# Shaping a Minibinder Against a STAS/SEC14 Domain Protein

Our target was a STAS/SEC14 domain-containing protein from Hymenobacter, and the sequence used may represent one domain of it.

Target sequence: MRLLAQTSCLRIQYDDQHQWLYAQWYGALNEAVAKEGCALLLEHQRAQQTSKLLNDNILITRPWAEGISWGAREWLPAMAKAGLRYLAWVYSPHLLSRLVFDQSQLDVVFPIATAFDDVAQAVEWLQNQQPEVGAPLRTKQW

Starting minibinder, 85 residues: MSPEFKRSIAKQERMFERGLRRRNIVLALVAYNNALNLAEDATDPRDKDVAERFAAEFKRRATAHARRYVRDGEKLRLSLAFLAQ

The predicted pose of the binder on its target:
């Protein structure tokens, strides 16, 4: 893996073997660092245009959650517009993590997202997803 | 109060009220979580006191709302467990 960026609460690496971004969040988040991390991750997604993202929250000790509609209406659509098709989400141990993830998926078509309790299961699922190069885009995402 | 704190706490209050109005307990729980974080991170004791007061009120109201209106058993159990922390 190649290190692309690191902040106080987020490490972004490129996985050369699997050709995806690996984002690892950690520590006690607040509004500023969560927004900074999301913006930074989008920046690298735009630069790399990968179809897959491993988003690992297992080391978060205190979450900050943007409102559910911001994530679903702003960040995820922007990631999808930057080529993201499949998102493997590793839960933090914090109870809110499951509730927020499930709620955020209600209206999102891409990326196709699935959540896991551990990184190994997330990697296994993600590596088996087939990028659909040239597939028709759904119009409601645009 | 700093302008950044005022904006953030007002956002949590609007999200909380929307959550209760729409019977969406998850929005209320996010507002509660974020108010707790604002209190923990506050450097101005007046901001800390304000954030703690919002968190306490959100906890009380979200608990009552969840018991009355959340019908999904697992969602209710998780919501009450989170609120009890």
């Amino acid at each position: 893996m190649r290190l692309l960026a690191q902040t106080s609460c987020l490490r972004i690496q490129y996985d050369d073997q699997h050709q995806w971004l690996y984002a690892q969040w950690y520590g006690a988040l607040n509004e500023a660092v969560a927004k900074e991390g999301c913006a930074l991750l989008l920046e690298h997604q735009r630069a790399q245009q990968t179809s897959k993202l491993l988003n690992d929250n297992i080391l978060i000790t205190r979450p900050w959650a943007e409102g559910i509609s911001w994530g679903a209406r702003e960040w995820l659509p922007a990631m999808a517009k930057a080529g993201l098709r499949y998102l493997a989400w590793v839960y933090s141990p914090h109870l809110l993590s499951r509730l927020v993830f499930d709620q955020s998926q209600l209206d999102v078509v891409f990326p196709i997202a699935t959540a896991f309790d551990d990184v190994a299961q997330a990697v296994e699922w993600l590596q088996n997803q087939q990028p659909e190069v040239g597939a028709p885009l759904r119009t409601k995402q645009w | 109060m700093s302008p950044e704190f005022k904006r953030s706490i007002a956002k949590q209050e609007r999200m909380f009220e929307r959550g209760l109005r729409r019977r969406n307990i998850v929005l209320a729980l996010v507002a509660y979580n974020n108010a707790l974080n604002l209190a923990e991170d506050a450097t101005d004791p007046r901001d800390k006191d304000v954030a703690e007061r919002f968190a306490a009120e959100f906890k009380r109201r979200a608990t009552a709302h969840a018991r009355r209106y959340v019908r999904d058993g697992e969602k209710l159990r998780l919501s009450l467990a989170f609120l009890a922390q």

The site on the target had two parts. One included the loop residues Arg62 and Pro63 and the helical Ala65 and Glu66. The other ran from His94, in a loop, into a helix carrying the hydrophobic Leu95, Leu96, Leu99 and Val100 alongside Arg98 and Gln103. The binder's second helix spanned both parts, while its fourth lay against His94 and the leucines.

Keep in mind that every structure and every effect on binding here was predicted by a model, and none was measured. Each trial added mutations to the running best and was compared with it.

## The second helix and its neighbours

Trial 1, L29F+N33P, was expected to hurt binding severely. The binder's Leu29 had grazed target Leu96 and Leu99, and its Asn33 had touched Leu96 and hydrogen-bonded to the backbone of target Pro63. Afterwards, the binder could not be placed reliably. Proline lacks the backbone hydrogen a helix needs, so a disrupted second helix was a plausible cause, although the phenylalanine may have contributed.

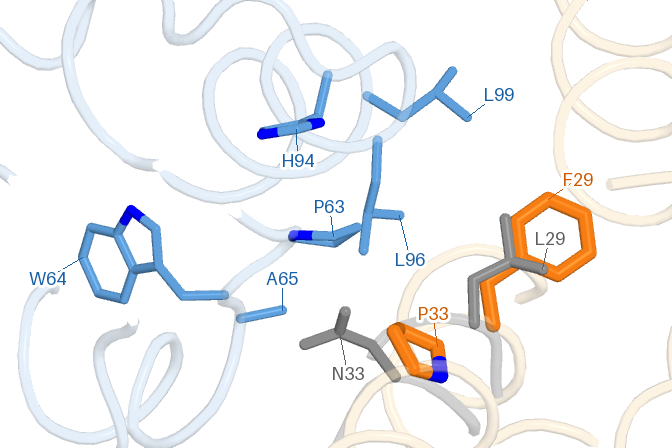
L29F+N33P near target Pro63, Leu96 and Leu99, with old side chains gray, new ones orange and target residues blue. Dashes in these pictures mark polar contacts in a single prediction; the description keeps to bonds found in a majority of the models.

In trial 2, N33I+F82V was expected to make little difference. The binder's Ile33 replaced the hydrogen bond to target Pro63 with nonpolar contact, while its Val82 kept target Leu95 and Leu96 but fell short of His94. Elsewhere, binder Asn24 gained a hydrogen bond to target Gln103 and other contacts disappeared. Gains and losses may have cancelled, and the starting design stayed.

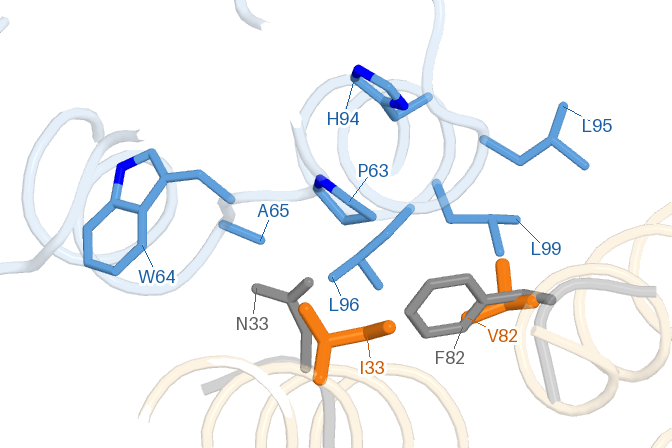
N33I+F82V beside target Pro63, His94, Leu95 and Leu96.

Trial 3 brought N24S+E40A, which was expected to help and became the running best. Binder position 24 only skimmed target Gln103, before and after. Alanine at binder position 40 gave up the glutamate's salt bridge to target Arg62, while binder Val30 and Asn34 picked up contacts with target Glu66. Alanine suits helices and may have let this one settle differently, but neither mutation was tested alone.

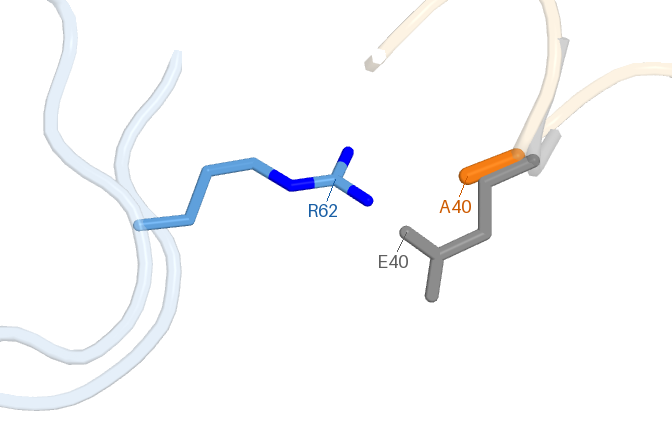
E40A beside target Arg62, with the old binder laid onto the new pose.

M15F+F82I, in trial 4, was expected to hurt greatly. Either residue at binder position 15 hardly reached target Glu66. Replacing the binder's Phe82 ring with isoleucine lost target His94, and binder Val30 and Leu78 came away from target Leu96 and Leu99, respectively. Since losing His94 had been tolerated in trial 2, this wider loosening of hydrophobic contact seemed the likelier explanation.

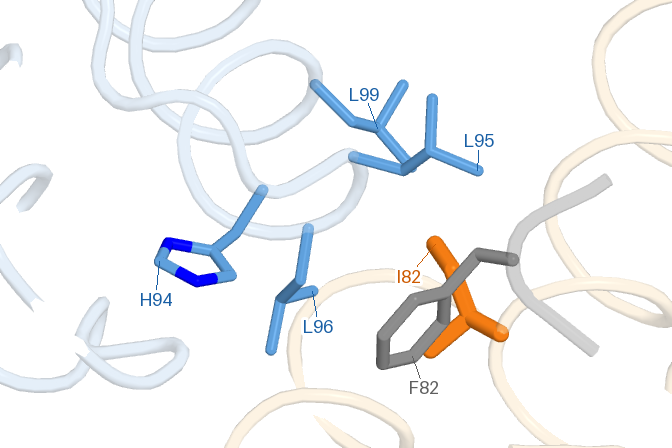
F82I among target His94, Leu95, Leu96 and Leu99.

Trial 5 combined S24L+V30F, and the pair was expected to do considerable harm. The binder's Leu24 lost the serine's faint touch on target Gln103. Its Phe30 kept target Ala65 and Leu96 but traded Glu66 for Val100, which binder Val26 then no longer held. Perhaps the large ring displaced a neighbour from a space that was already well filled.

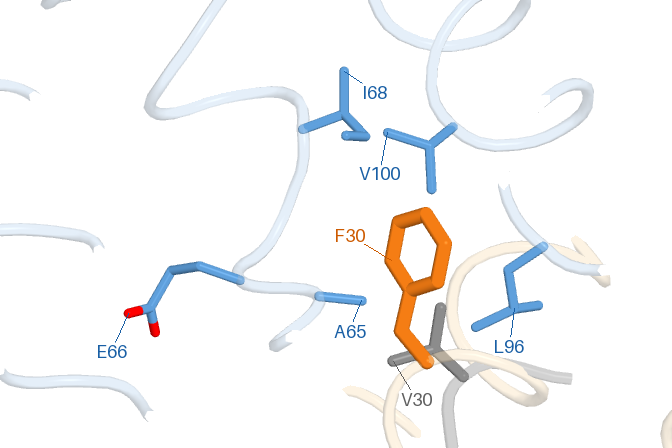
V30F surrounded by target Ala65, Glu66, Leu96 and Val100.

With V26A+N34S, trial 6 was expected to hurt badly. Binder Val26 had rested against target Leu99, Val100 and Gln103, whereas alanine reached only Gln103. The binder's Ser34 also lost the hydrogen bond that asparagine had made to target Glu66. Both side chains were probably too short, and new hydrogen bonds to the target's Pro63 backbone did not compensate.

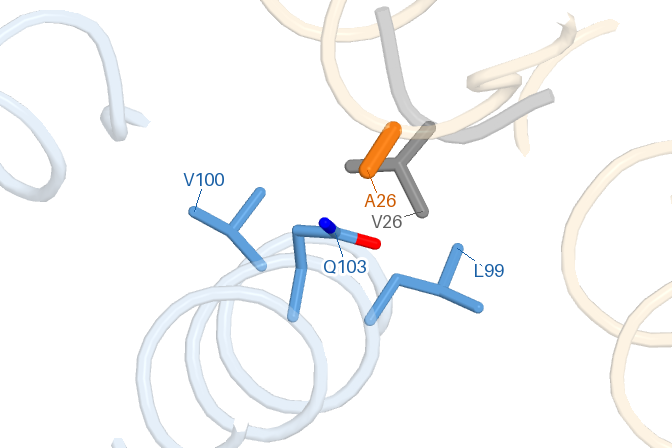
V26A facing target Leu99, Val100 and Gln103.

Next came L29I+N34Y in trial 7, expected to weaken binding sharply. Binder position 29 shifted from target Leu96 to Leu99, and binder Val30 left Leu96 as well. The binder's Tyr34 lay against target Glu66 without the asparagine's hydrogen bond. Uncovering a leucine and depriving a carboxylate of its partner could each have been costly.

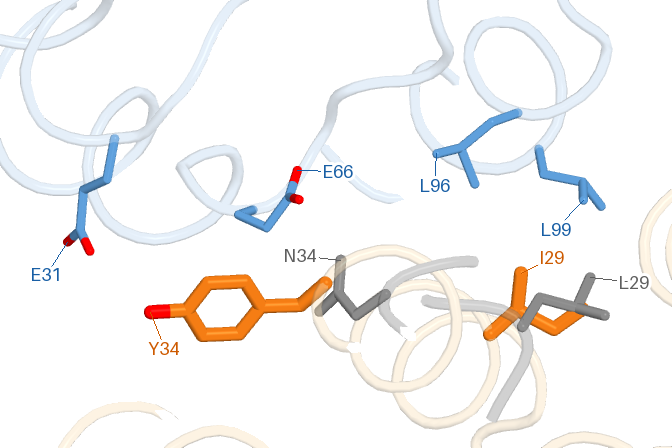
L29I+N34Y with target Glu31, Glu66, Leu96 and Leu99.

## Around the target's Arg62 and His94

Trial 8, N37Y+F82Y, was expected to help, and both tyrosines were carried forward. Binder Asn37 had hydrogen-bonded to target Arg62; Tyr37 stayed against that arginine and bonded instead to the backbone of target Pro63. Binder Tyr82 touched target His94, Leu95 and Leu96, just as phenylalanine had. Tyrosine offers a broad ring with a polar tip, which may suit these partly polar surfaces, though the credit belonged to the pair.

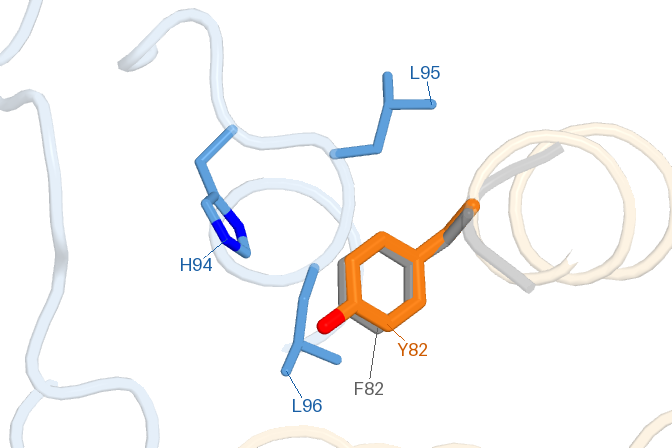
F82Y against target His94, Leu95 and Leu96.

In trial 9, N34Y+Q85D was expected to hurt substantially. Binder position 34 now only brushed target Glu66 with either side chain, and the binder's Asp85 lost a marginal contact with target Leu95. The clearer changes lay elsewhere: binder Tyr37 lost its bond to target Pro63, binder Asp41 its salt bridge to target Arg62, and binder Leu78 its contact with target Arg98. The damage appeared to be indirect.

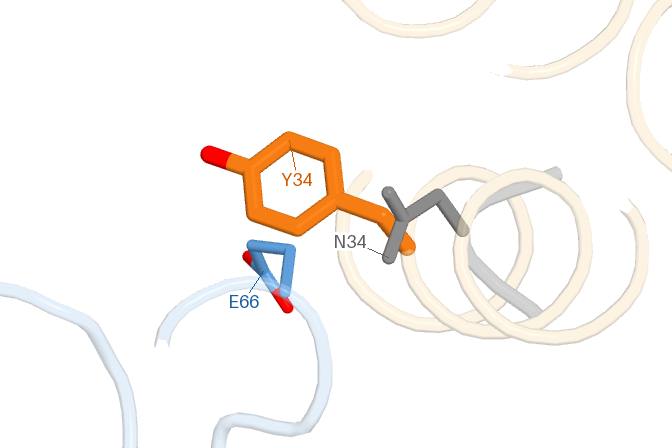
N34Y next to target Glu66.

S79I+Y82V followed in trial 10 and was expected to hurt. Binder position 79 remained at the fringe of target Leu99. The binder's Val82 held target Leu95 and Leu96 but not His94, and its Tyr37 and Leu78 lost the same contacts as in trial 9. Valine had been tolerated in trial 2, so its cost may have depended on the residue it replaced and the mutations around it.

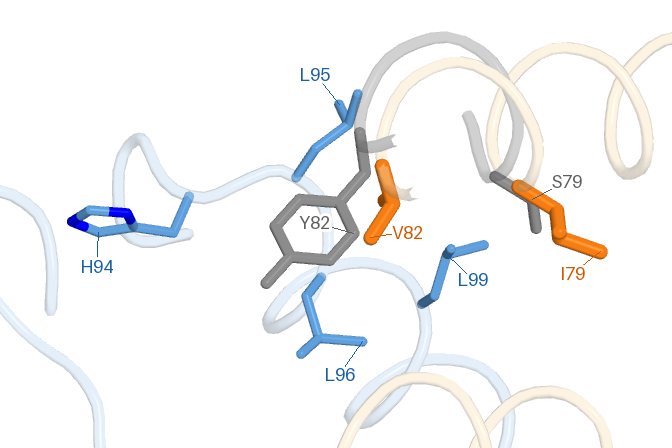
S79I+Y82V alongside target His94, Leu95, Leu96 and Leu99.

Trial 11 made the mutations D41E+Y82F, which were expected to hurt a great deal. Binder Asp41 had formed a salt bridge with target Arg62, but glutamate, despite its identical charge, found no lasting partner. The binder's Phe82 retained target His94 and Leu96 while losing Leu95. The lesson may be that a salt bridge needs the proper reach as well as charge, although the missing hydroxyl could also have mattered.

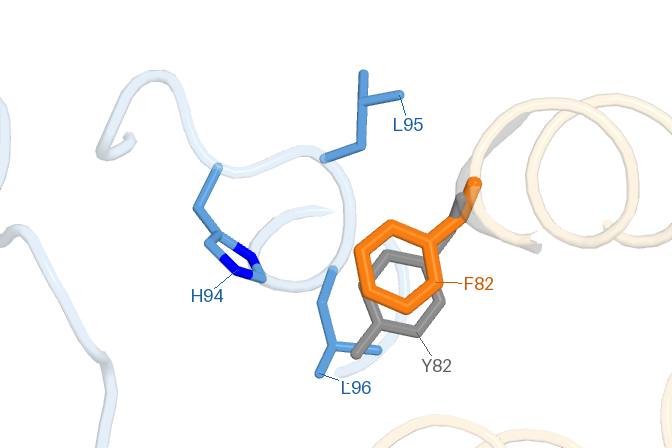
Y82F beside target His94, Leu95 and Leu96.

For trial 12, Y37Q+S79I, the expected harm was large. Binder Gln37 preserved the tyrosine's contact with target Arg62 and its bond to target Pro63, and binder Ile79 drew closer to target Leu99. However, binder Leu78 left target Arg98, and binder Tyr82 left target His94. Contacts at the mutated positions did not explain the result; possibly the ring at 37 had helped to seat the whole binder.

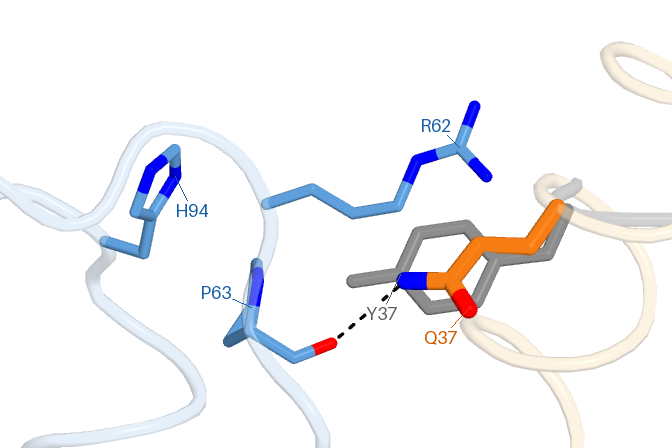
Y37Q near target Arg62, Pro63 and His94.

L29V+Y82L, trial 13, was expected to impair binding heavily. Like isoleucine earlier, valine at binder position 29 moved from target Leu96 to Leu99. The binder's Leu82 exchanged target His94 for Leu99, and its Tyr37 lost the bond to target Pro63. Both replacements tried at 29 that branch next to the backbone had thus missed Leu96, suggesting that leucine's shape mattered there.

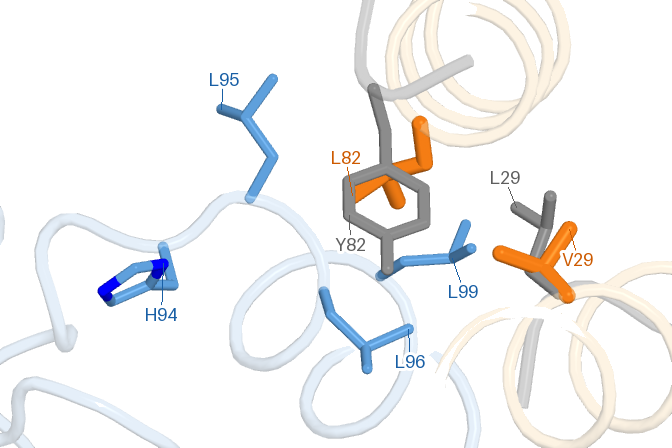
L29V+Y82L among target His94, Leu95, Leu96 and Leu99.

## Along the target helix from Leu95 to Gln103

Trial 14 introduced K75A+L78V and was expected to hurt. Binder Lys75 had hydrogen-bonded to target Gln103, which an alanine side chain cannot do. Shortening binder Leu78 to valine kept target Leu99 but swapped Arg98 for Leu95. Either the missing polar contact or the reduced reach could have accounted for the decline.

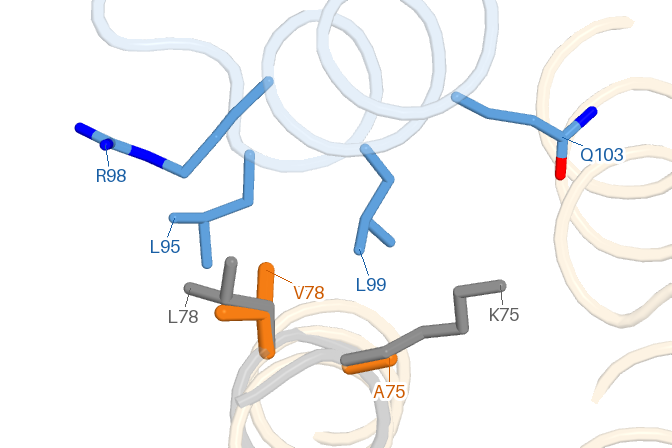
K75A+L78V with target Leu95, Arg98, Leu99 and Gln103.

In trial 15, K75T+Q85Y was expected to hurt severely. The binder's Thr75 lost the lysine's bond to target Gln103 and merely grazed Leu99. Its Tyr85 gave up a light touch on target Leu95, and its Tyr37 no longer bonded to target Pro63. Together with trial 14, this suggested that binder position 75 needed a long hydrogen-bond donor.

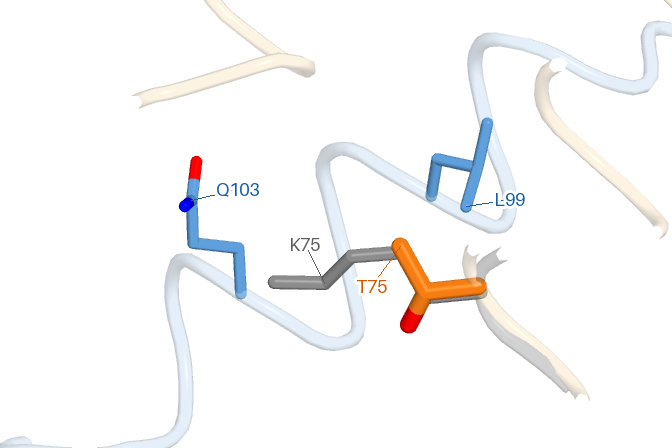
K75T facing target Leu99 and Gln103.

Trial 16, S24D+L78I, was expected to help, and it became the running best. Where serine had scarcely reached target Gln103, the binder's Asp24 formed a hydrogen bond from its loop. Binder Ile78 kept the leucine's contacts with target Arg98 and Leu99 and added Leu95. A carboxylate is a good acceptor for a glutamine amide, and isoleucine distributes the same bulk differently, so either mutation or both could have contributed.

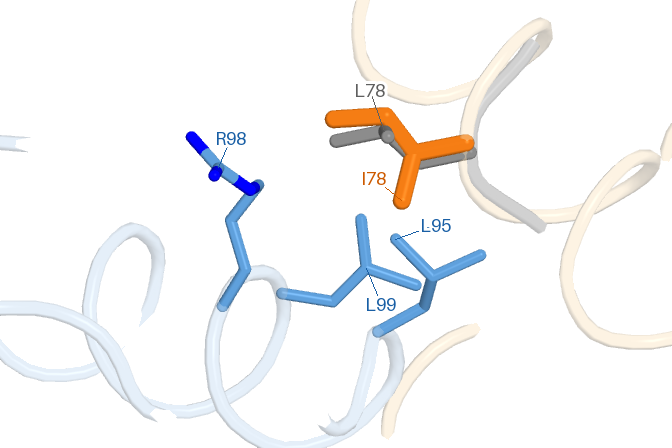
L78I against target Leu95, Arg98 and Leu99.

## Around the target's Leu96

V30I+A81Q, in trial 17, was expected to leave binding about the same and was not kept. Binder Ile30 retained the valine's contacts with target Glu66 and Leu96 and added Val100. The binder's Gln81 settled against target Leu95, which alanine had only skimmed. Extra contact, in other words, did not automatically improve the prediction.

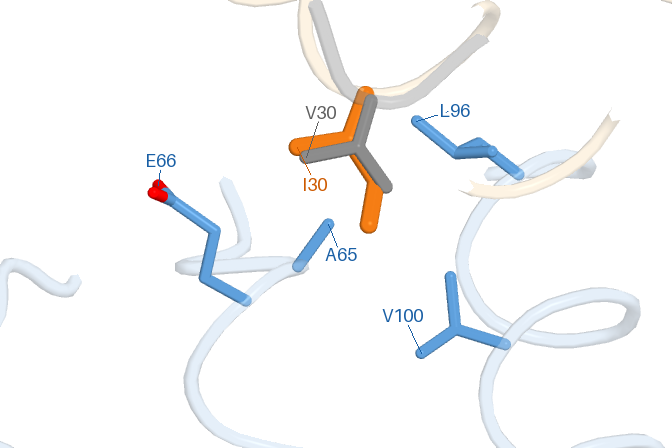
V30I among target Ala65, Glu66, Leu96 and Val100.

Trial 18 paired K11M+V30A and was expected to hurt greatly. Binder position 11, in the first helix, was peripheral before and after. Binder Val30 had nestled against target Glu66 and Leu96, but alanine made only glancing contacts, and binder Ile78 slipped off target Arg98. A gap in the middle of the interface was a reasonable explanation.

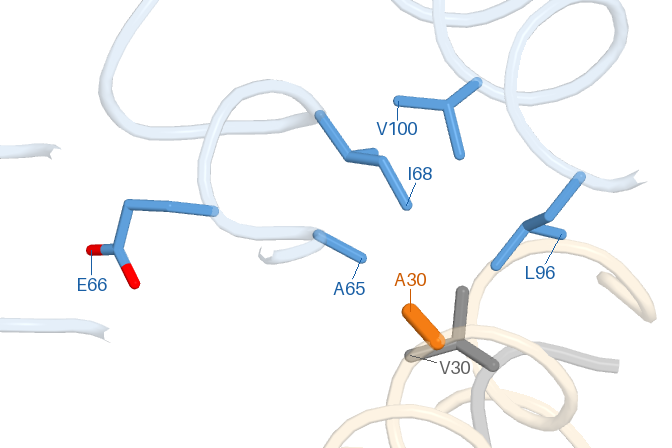
V30A near target Ala65, Glu66, Ile68 and Leu96.

With Y37H+Y82F in trial 19, binding was expected to suffer badly. Binder Tyr37 had engaged target Arg62 and Pro63, and binder Tyr82 had covered target His94, Leu95 and Leu96. The variant had no dependable predicted arrangement, so there were no new contacts to interpret and no way to divide the blame.

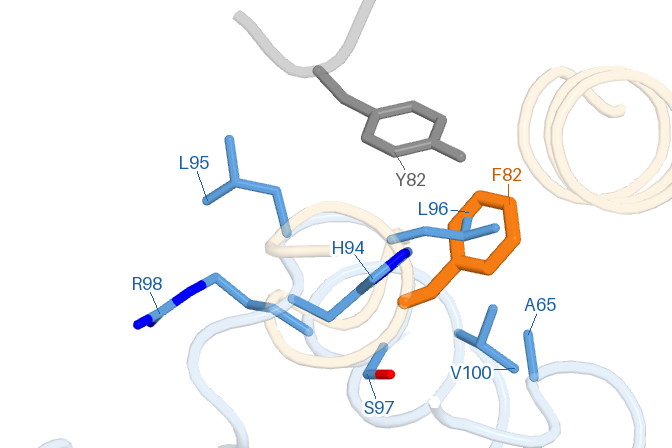
Y82F near target His94, Leu95 and Leu96, with the variant laid onto the earlier design's pose.

## The interface as a whole

The overall best was the design from trial 16. It differed from the start by N24D+N37Y+E40A+L78I+F82Y, had a confidently modelled interface, and was expected to bind far better.

Final sequence: MSPEFKRSIAKQERMFERGLRRRDIVLALVAYNNALYLAADATDPRDKDVAERFAAEFKRRATAHARRYVRDGEKLRISLAYLAQ

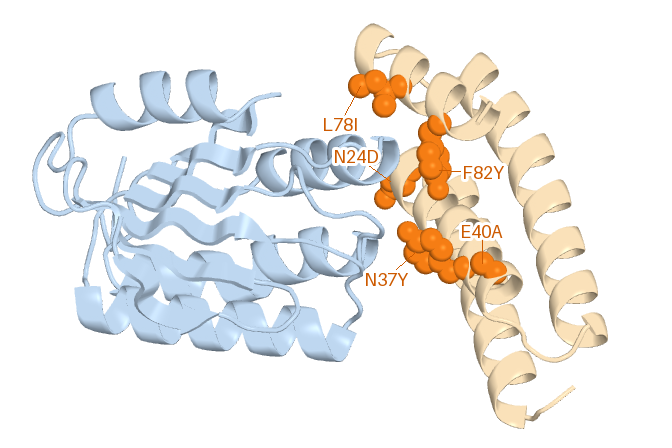
The whole final complex, with the target pale blue, the binder pale orange and side chains that differ from the start as orange spheres.

So what did this target want? Because mutations came in pairs, each preference remained an inference. The predictions favored a closely fitted hydrophobic centre, with binder Val26, Leu29, Val30 and Ile78 covering the target's Leu95, Leu96, Leu99 and Val100. Binder position 30 also tolerated isoleucine. They favored tyrosines at binder positions 37 and 82, the first against target Arg62 and Pro63, the second against target His94 and the adjoining leucines.

Around that centre, they favored polar side chains of suitable reach: binder Asp24 and Lys75 for target Gln103, binder Asn34 for target Glu66, and binder Asp41 for target Arg62. Alanine sufficed at binder position 40.

On the binder, the predictions argued against proline within the second helix, alanine at 26 or 30, a bulky ring at 30 or 34, and valine or isoleucine at 29. They also disfavored designs that shortened Lys75, lengthened Asp41 or replaced either tyrosine, even with a close chemical relative.